Target, a cyclic diguanosine monophosphate-binding protein from Pseudomonadota: MDNKINRRRFTRLPLEMQADLTTSKDRYTVTVLDVSLHGVLLMQPEQMEPLIGEAARVDLALSEEVTIQMPVTIVHAEEGLLGCEVRAIDVESLAHLRRMLELNLGDTTLVERELVQLLEKQQ

Starting binder, a nanobody: DVQLVESGGGLVQAGGSLRLSCAASGFTISDSLMYWGRQAPGKGREWVSGISRRRGYTAYASSVKGRFTISRDNAKNTLYLQMNNLKPEDTALYYCVKVDVDFDYGGGGFVSIDYWGQGTQVTVSS

Predicted starting complex, target first:
Amino acid sequence: MDNKINRRRFTRLPLEMQADLTTSKDRYTVTVLDVSLHGVLLMQPEQMEPLIGEAARVDLALSEEVTIQMPVTIVHAEEGLLGCEVRAIDVESLAHLRRMLELNLGDTTLVERELVQLLEKQQ
Amino acid sequence: DVQLVESGGGLVQAGGSLRLSCAASGFTISDSLMYWGRQAPGKGREWVSGISRRRGYTAYASSVKGRFTISRDNAKNTLYLQMNNLKPEDTALYYCVKVDVDFDYGGGGFVSIDYWGQGTQVTVSS
């Protein structure tokens, strides 16, 4: 844990919840394993044939009124896992994602630095 | 020290059932992403079924869904694979894996550190 954190650019939250993954072809219920400002790790849905580079969207329903919509590119699809890189995310979803990370990690300064890194990457 | 010991394999006729066990030590099984994989002779490794950490969400390869069930007993620190309606194509060395994935490593890379056992042989005769 400690040595990996020294090389990691984005702090991840271990979050086990069901979410929706929408591709150009279908919509799947997936299990989210970990999330960060940059990416999300999913258990691959049973009937999906993922393509590396494929655009998709992960929707995390935090409540009946709050959904984080994360546009992603699938960048890893091995051993029953999907690794997804977050792309240009809208301001409202980014605010909800930031708040979720801050509440669960307890370190607002860390999340703030990572947010700056993410916004520079989207430019 | 992380150690994984599989057992419960054997020879079984097609249509039969087996229950595999994976006894874990050196870590708490419910704190880790775990899966069963298999490797048939002369073939690559195939992911079979996984279970998430504390919440225990499960997933299955399409080739085994409906026939295989992954579970665990946290008190015994043991992972299980119940295999029903076995087919000759299920013949393989079955192994359990503890997975530690870092998807933000190096600014967008995915790195996994896997620990696996030596496996248990399942042979399904026709």

The site is a face of strands bearing the target's nonpolar Leu33, Leu41, Val75 and Leu81, along with charged residues such as Arg12, Glu16, Asp34 and Glu79 in and around it. All structures and effects on binding here come from computation, not experiment.

Numbering is sequential along each chain, not by an antibody scheme. Replacements are always in the binder, and the residues they contact are the target's. Each candidate is built on, and compared with, the best design so far, called the incumbent.

## Candidate 1

Ser52Ile changes a CDR2 hydrogen bond to Glu16. In CDR3, Tyr105Lys alters a residue lying against Arg7, while Gly106Tyr and Gly108Asn replace glycines with little or no contact.

Predicted affinity is far lower, and no reliable pose emerges. Isoleucine cannot supply serine's hydroxyl, and lysine may be repelled by Arg7, but the effects cannot be separated.

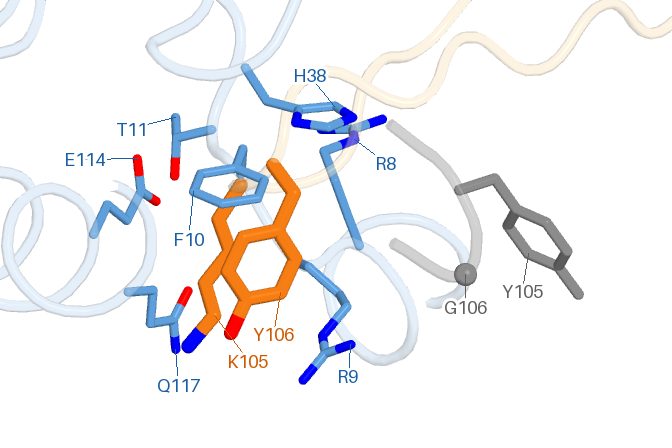
Tyr105Lys and Gly106Tyr on the incumbent's pose near target Arg8, Arg9 and His38, with old side chains gray, new ones orange and target residues blue. The close-ups each come from a single predicted structure, whose polar contacts are dashed; the description keeps to bonds found in a majority of the models.

## Candidate 2

Gly50Ala and Ile51Phe enlarge CDR2 residues that graze Met43. Val101Phe replaces a CDR3 valine that rests on Leu41 and hydrogen bonds to Arg12 through its backbone.

This candidate is predicted to bind much worse, and its placement is uncertain. Every replacement adds bulk, so crowding is a plausible cause.

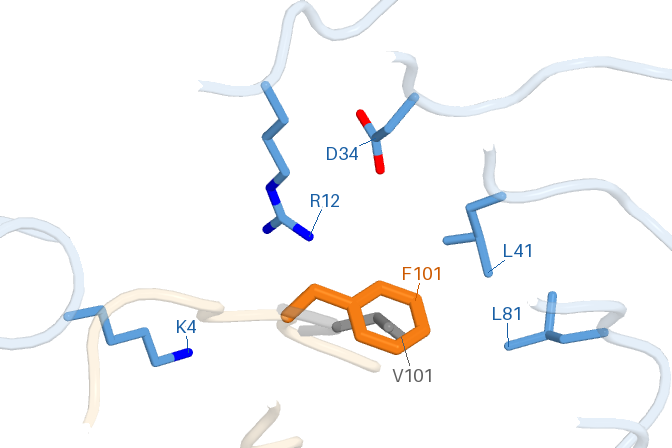
Val101Phe on the incumbent's pose, with target Arg12, Asp34 and Leu41.

## Candidate 3

Arg53Ser removes salt bridges to Glu16 and Asp34. Tyr57Phe takes the hydroxyl from a ring lying across Glu16, Met17, Gln18 and Thr31. Asp100Leu and Gly106Arg alter positions without steady contact.

The set is predicted to be strongly deleterious and gives no dependable complex. Losing arginine's charge is one likely reason, since serine cannot bridge the target's carboxylates.

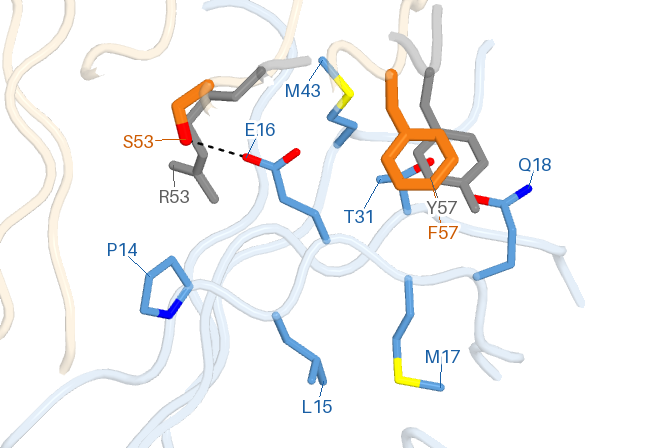
Tyr57Phe and Arg53Ser, with target Glu16, Met17, Gln18 and Thr31.

## Candidate 4

Leu33Ile reshapes a CDR1 residue touching the target's own Leu33 and Leu81, and Gly56Glu adds an acid at the edge of Glu16. Phe103Met replaces a ring nestled among Arg12, Asp34, Val35 and Gly39 to Leu41.

Predicted affinity is about unchanged, and the incumbent stays. Isoleucine gives up Leu81, Glu56 remains peripheral, and methionine keeps the ring's partners except Val35. A flexible nonpolar chain can apparently stand in for this ring.

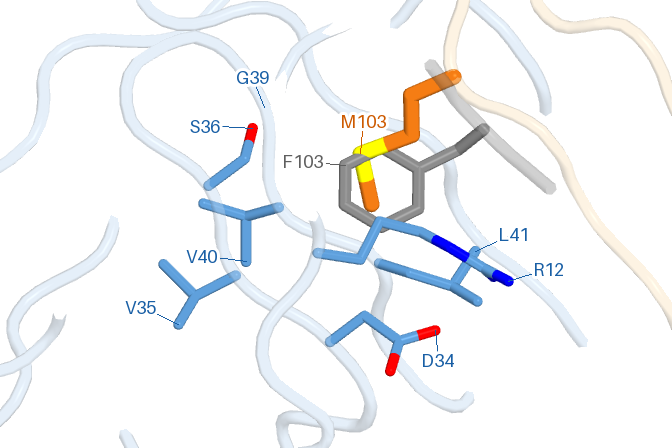
Phe103Met, with target Arg12, Asp34, Val40 and Leu41.

## Candidate 5

Arg53Thr replaces the arginine paired with Glu16 and Asp34, and Tyr105Phe trims the ring beside Arg7.

The pair is predicted to bind far worse, with no trustworthy pose. Phenylalanine is a modest change, so suspicion falls mainly on threonine, which, like serine, is short and uncharged.

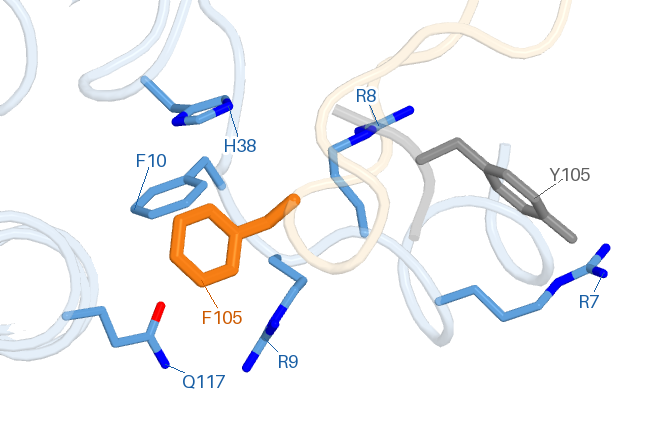
Tyr105Phe on the incumbent's pose, with target Arg7, Arg8 and His38.

## Candidate 6

Arg54Asn changes a residue that only brushes Glu16. Tyr105Trp enlarges the ring against Arg7, and Gly106Glu adds charge where there is no steady contact.

Predicted affinity is lower. Tryptophan settles against His38, Gly39 and Glu85, Glu106 forms salt bridges with Arg9 and Lys121, and Asn54 stays marginal. These contacts look favorable and do not explain the loss.

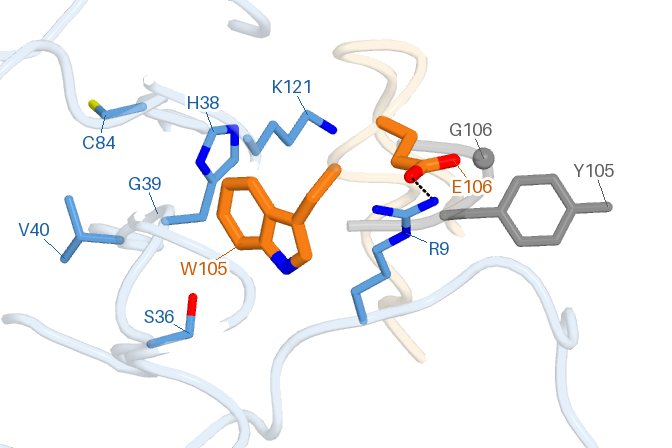
Tyr105Trp and Gly106Glu near target Arg9, His38 and Lys121, with the old binder laid onto the new pose.

## Candidate 7

Ile51Met and Arg54Asn alter light contacts with Met43 and Glu16, respectively. Phe103Gln puts an amide in place of the ring between Arg12 and Leu41.

The prediction is for much worse binding, without a settled pose. Glutamine resembles the tolerated methionine in size but is polar, so it may be costly to bury here.

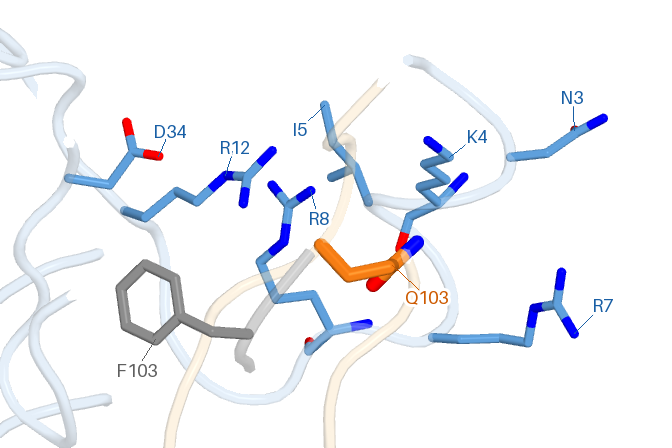
Phe103Gln on the incumbent's pose, with target Arg8, Arg12 and Asp34.

## Candidate 8

Arg55Ser shortens a residue that lies along Glu16 and hydrogen bonds with it. Asp102Glu lengthens the acid paired with Arg8. Phe110Asn removes a ring covering Val75, His76 and Gly83.

Together they are predicted to be severely deleterious, leaving the binder's position unresolved. The smaller side chains at 55 and 110 probably sacrifice packing on separate parts of the site.

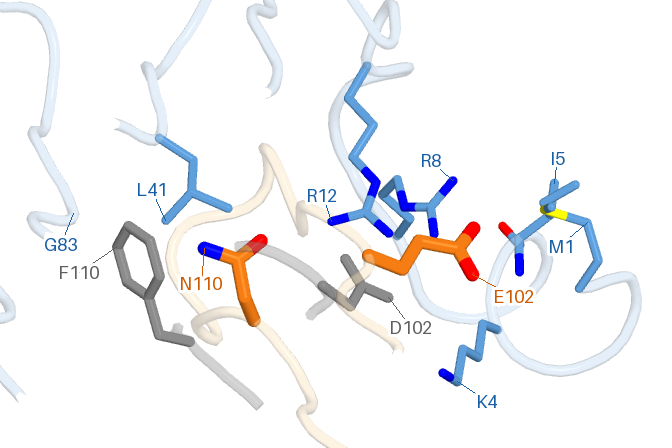
Phe110Asn and Asp102Glu on the incumbent's pose, with target Arg8, Leu41 and Gly83.

## Candidate 9

Tyr35Val removes a CDR1 hydrogen bond to Glu79. Tyr57Leu and Phe103Asn replace the rings on Glu16 to Gln18 and beside Leu41. Ile113Gly strips a side chain with no steady contact.

Predicted affinity falls sharply, and no credible pose is found. Any of the lost aromatics could be responsible, and glycine may also loosen CDR3.

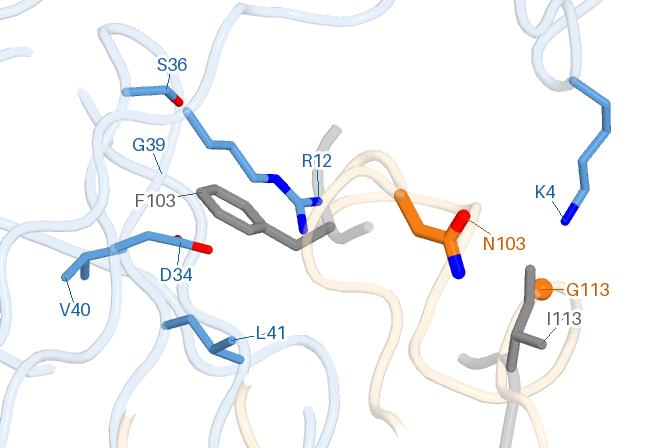
Phe103Asn and Ile113Gly, with target Arg12, Asp34 and Leu41.

## Candidate 10

Gly56Asp adds an acid near Glu16. Tyr57Leu, Phe103Pro and Tyr105Phe alter the rings contacting the Glu16 stretch, Leu41 and Arg7, respectively.

This design is predicted to bind far worse and cannot be placed with confidence. Proline restricts the backbone and lacks the reach of phenylalanine or methionine, though Leu57 is also a suspect.

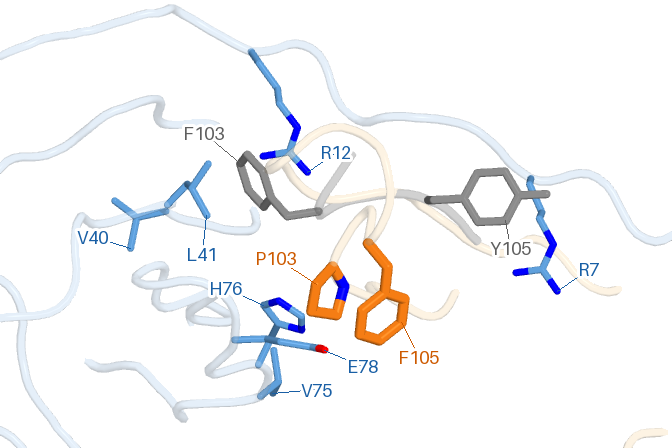
Phe103Pro and Tyr105Phe, with target Arg7, Arg12 and Leu41.

## Candidate 11

Val99Ile and Gly106Asn enlarge CDR3 residues that have no steady partner. Tyr105Gly deletes the ring against Arg7.

Predicted affinity is higher, and this becomes the incumbent. Ile99 reaches Leu81, Asn106 takes over the contact with Arg7, and Gly105 skims His38. Added nonpolar packing and a glycine shifted along the loop may both help. The ring at 105 is evidently dispensable in this combination.

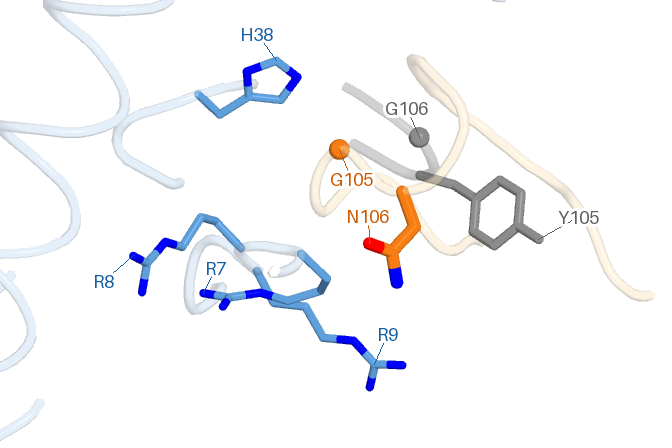
Tyr105Gly and Gly106Asn near target Arg7 and His38, with the old binder laid onto the new pose.

## Candidate 12

Phe110Tyr adds a hydroxyl to a ring now touching Leu41, Val75, His76, Gly83 and Cys84. Asp114Ser removes a negative charge close to Glu79.

The pair is predicted to be beneficial and is carried forward. Tyr110 packs only on His76, and Ser114 lightly touches Glu79. Elsewhere, binder Asp104 gains a hydrogen bond to His76 but nears the like-charged Glu85, while binder Trp47 and Val101 lose hydrogen bonds. Relief of repulsion at Glu79 is a reasonable explanation, although neither replacement is tested alone.

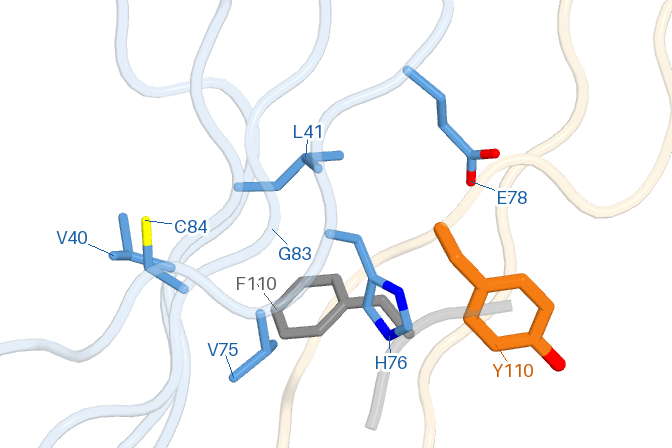
Phe110Tyr, with target Leu41, Val75 and His76.

## Candidate 13

Tyr57Leu replaces the ring spanning Glu16 to Gln18 and Thr31. Val97Leu enlarges a residue on the fringe of Glu79, and Gly108Gln one hovering near Val75, His76, Cys84 and Glu85.

Predicted affinity is much lower, with no reliable pose. Every candidate carrying Leu57 has fared this way, which suggests that leucine substitutes poorly for the broad tyrosine.

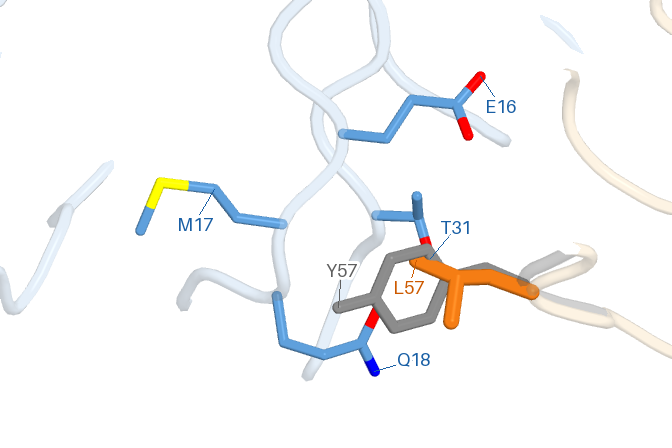
Tyr57Leu on the incumbent's pose, with target Glu16, Met17, Gln18 and Thr31.

## Candidate 14

Asp100Glu lengthens an acid with no steady contact. Val111Pro replaces a valine that lies against Glu78 and Glu79 and makes a backbone hydrogen bond to Glu78.

The candidate is predicted to bind far worse. Neither new residue holds the target. Binder Asp104 loses its bond to His76 and Asn106 leaves Glu85, although Ser114 gains a bond to Glu79. CDR3 seems to rearrange, and either replacement could be the cause.

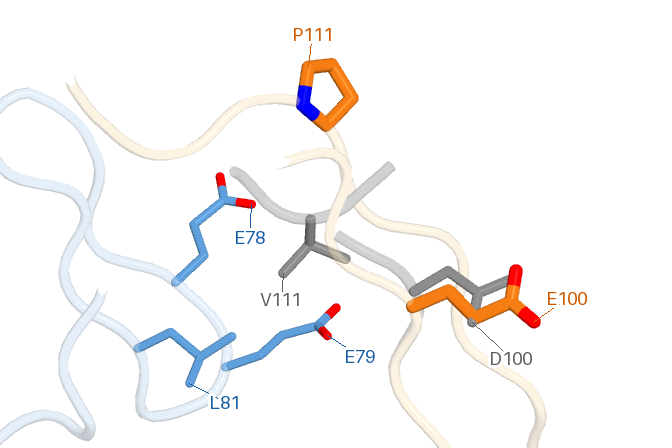
Val111Pro and Asp100Glu, with target Glu78, Glu79 and Leu81.

## Candidate 15

Asp102Gly removes a salt bridge, now made with Arg9. Gly108Ala adds a methyl group near Val75, His76, Cys84 and Glu85.

The combination is predicted to be neutral and is not kept. Gly102 has no steady contact, and Ala108 rests on Cys84. Either the salt bridge contributes little or the new packing offsets its loss.

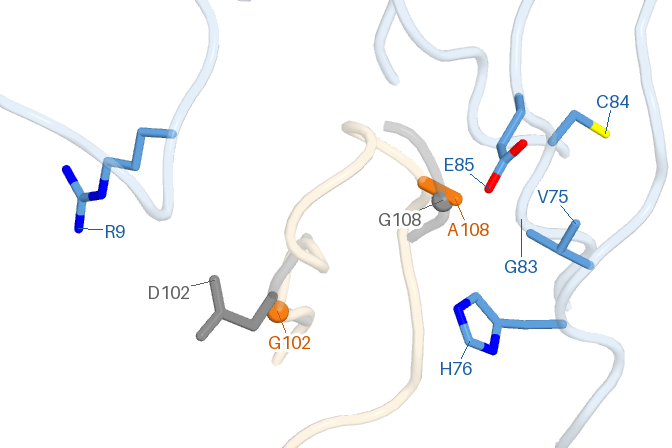
Gly108Ala and Asp102Gly, with target Arg9, Cys84 and Glu85.

## Candidate 16

Arg53Lys changes the partner of Glu16 and Asp34, and Tyr57Val shrinks the ring over Glu16 to Gln18. Ala59Gly and Gly108Val alter faint contacts near Met43 and Val75, respectively.

Predicted affinity drops. Lysine makes neither salt bridge, and Val57 keeps Glu16 and Thr31 but loses Met17 and Gln18. Val108 packs against Val75, His76 and Gly83 to Glu85, apparently without compensating. Charge alone seems insufficient at 53, where arginine's wide guanidinium can serve several partners.

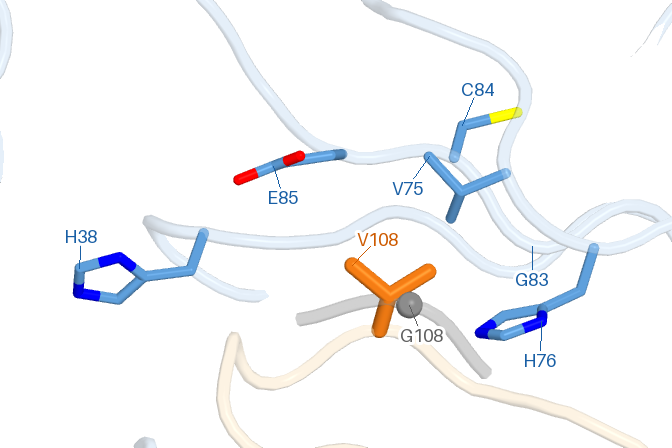
Gly108Val, with target Val75, His76, Cys84 and Glu85.

## Candidate 17

Leu33Phe enlarges the residue against target Leu33 and Leu81, and Gly50Pro constrains the backbone near Met43. Arg55Lys alters a contact with Glu16, and Asp102Gln neutralizes the partner of Arg9.

The set is predicted to be highly deleterious, and the pose is uncertain. Crowding at 33 or backbone strain at 50 could account for it. The lost charge is a weaker suspect, given candidate 15.

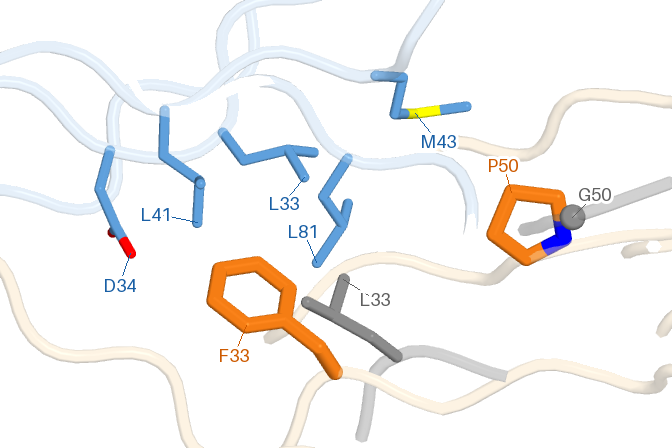
Leu33Phe and Gly50Pro, with target Leu33, Met43 and Leu81.

## Candidate 18

Asp102Gly removes the salt bridge to Arg9, and Gly108Ala enlarges the residue near Cys84. Val111Pro replaces the valine on Glu78 and Glu79, and Ile113Phe changes a residue without steady contact.

This candidate is predicted to bind better and becomes the incumbent. Pro111 now lies against Glu78 and Glu79, Ala108 makes only light contacts, and Gly102 and Phe113 make no steady ones. Binder Ser114 bonds to Glu79, and Asp104 no longer sits close to Glu85.

Since the replacements at 102 and 108 were predicted to be neutral together, the gain probably involves Pro111, Phe113 or both, perhaps through loop shape. The contrast with candidate 14 shows that proline must be judged in context.

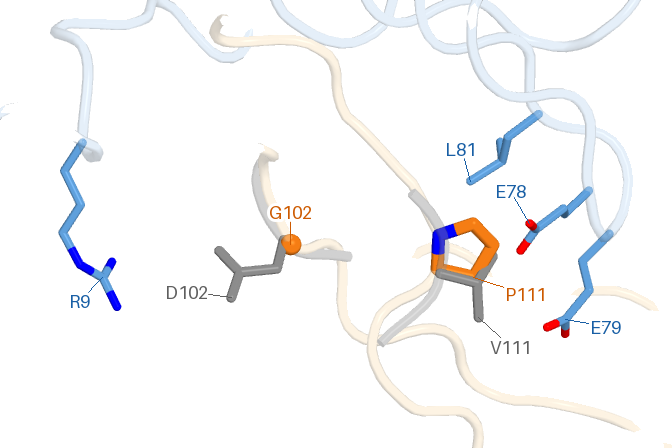
Val111Pro and Asp102Gly, with target Arg9, Glu78 and Glu79.

## What the target wants

The best design is candidate 18: DVQLVESGGGLVQAGGSLRLSCAASGFTISDSLMYWGRQAPGKGREWVSGISRRRGYTAYASSVKGRFTISRDNAKNTLYLQMNNLKPEDTALYYCVKIDVGFDGNGAGYPSFSYWGQGTQVTVSS

It carries Val99Ile, Asp102Gly, Tyr105Gly, Gly106Asn, Gly108Ala, Phe110Tyr, Val111Pro, Ile113Phe and Asp114Ser, all in CDR3. Its modelled interface is confident, and its predicted affinity is far higher than that of the starting binder.

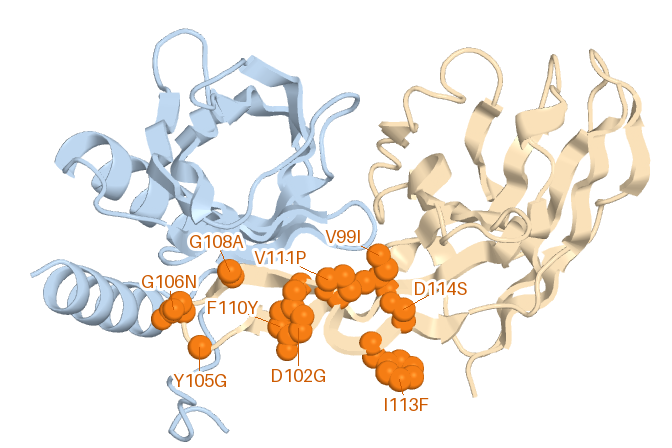
The final complex, with the target pale blue, the binder pale orange and side chains that differ from the start as orange spheres.

The predictions favor keeping the binder's CDR2 grip on target Glu16: a hydroxyl at 52, arginine at 53 to reach Asp34 as well, arginine at 55 and tyrosine at 57. Binder Tyr35 keeps its hydrogen bond to Glu79, and framework Lys65 its salt bridge to Glu46. Aliphatic side chains at binder positions 33, 99 and 101 suit the target's Leu33, Leu81 and Leu41.

In CDR3, they favor phenylalanine or methionine at 103, an aromatic at 110 against His76, and a small neutral residue at 114 beside Glu79. Glycine at 105 with asparagine at 106, and proline at 111 with phenylalanine at 113, work within the combinations tried.

They argue against shortening binder Arg53 or Tyr57, putting a polar residue or proline at 103, and enlarging Gly50. Because replacements always came in groups, these preferences are inferences, and a new contact alone is no assurance of higher predicted affinity.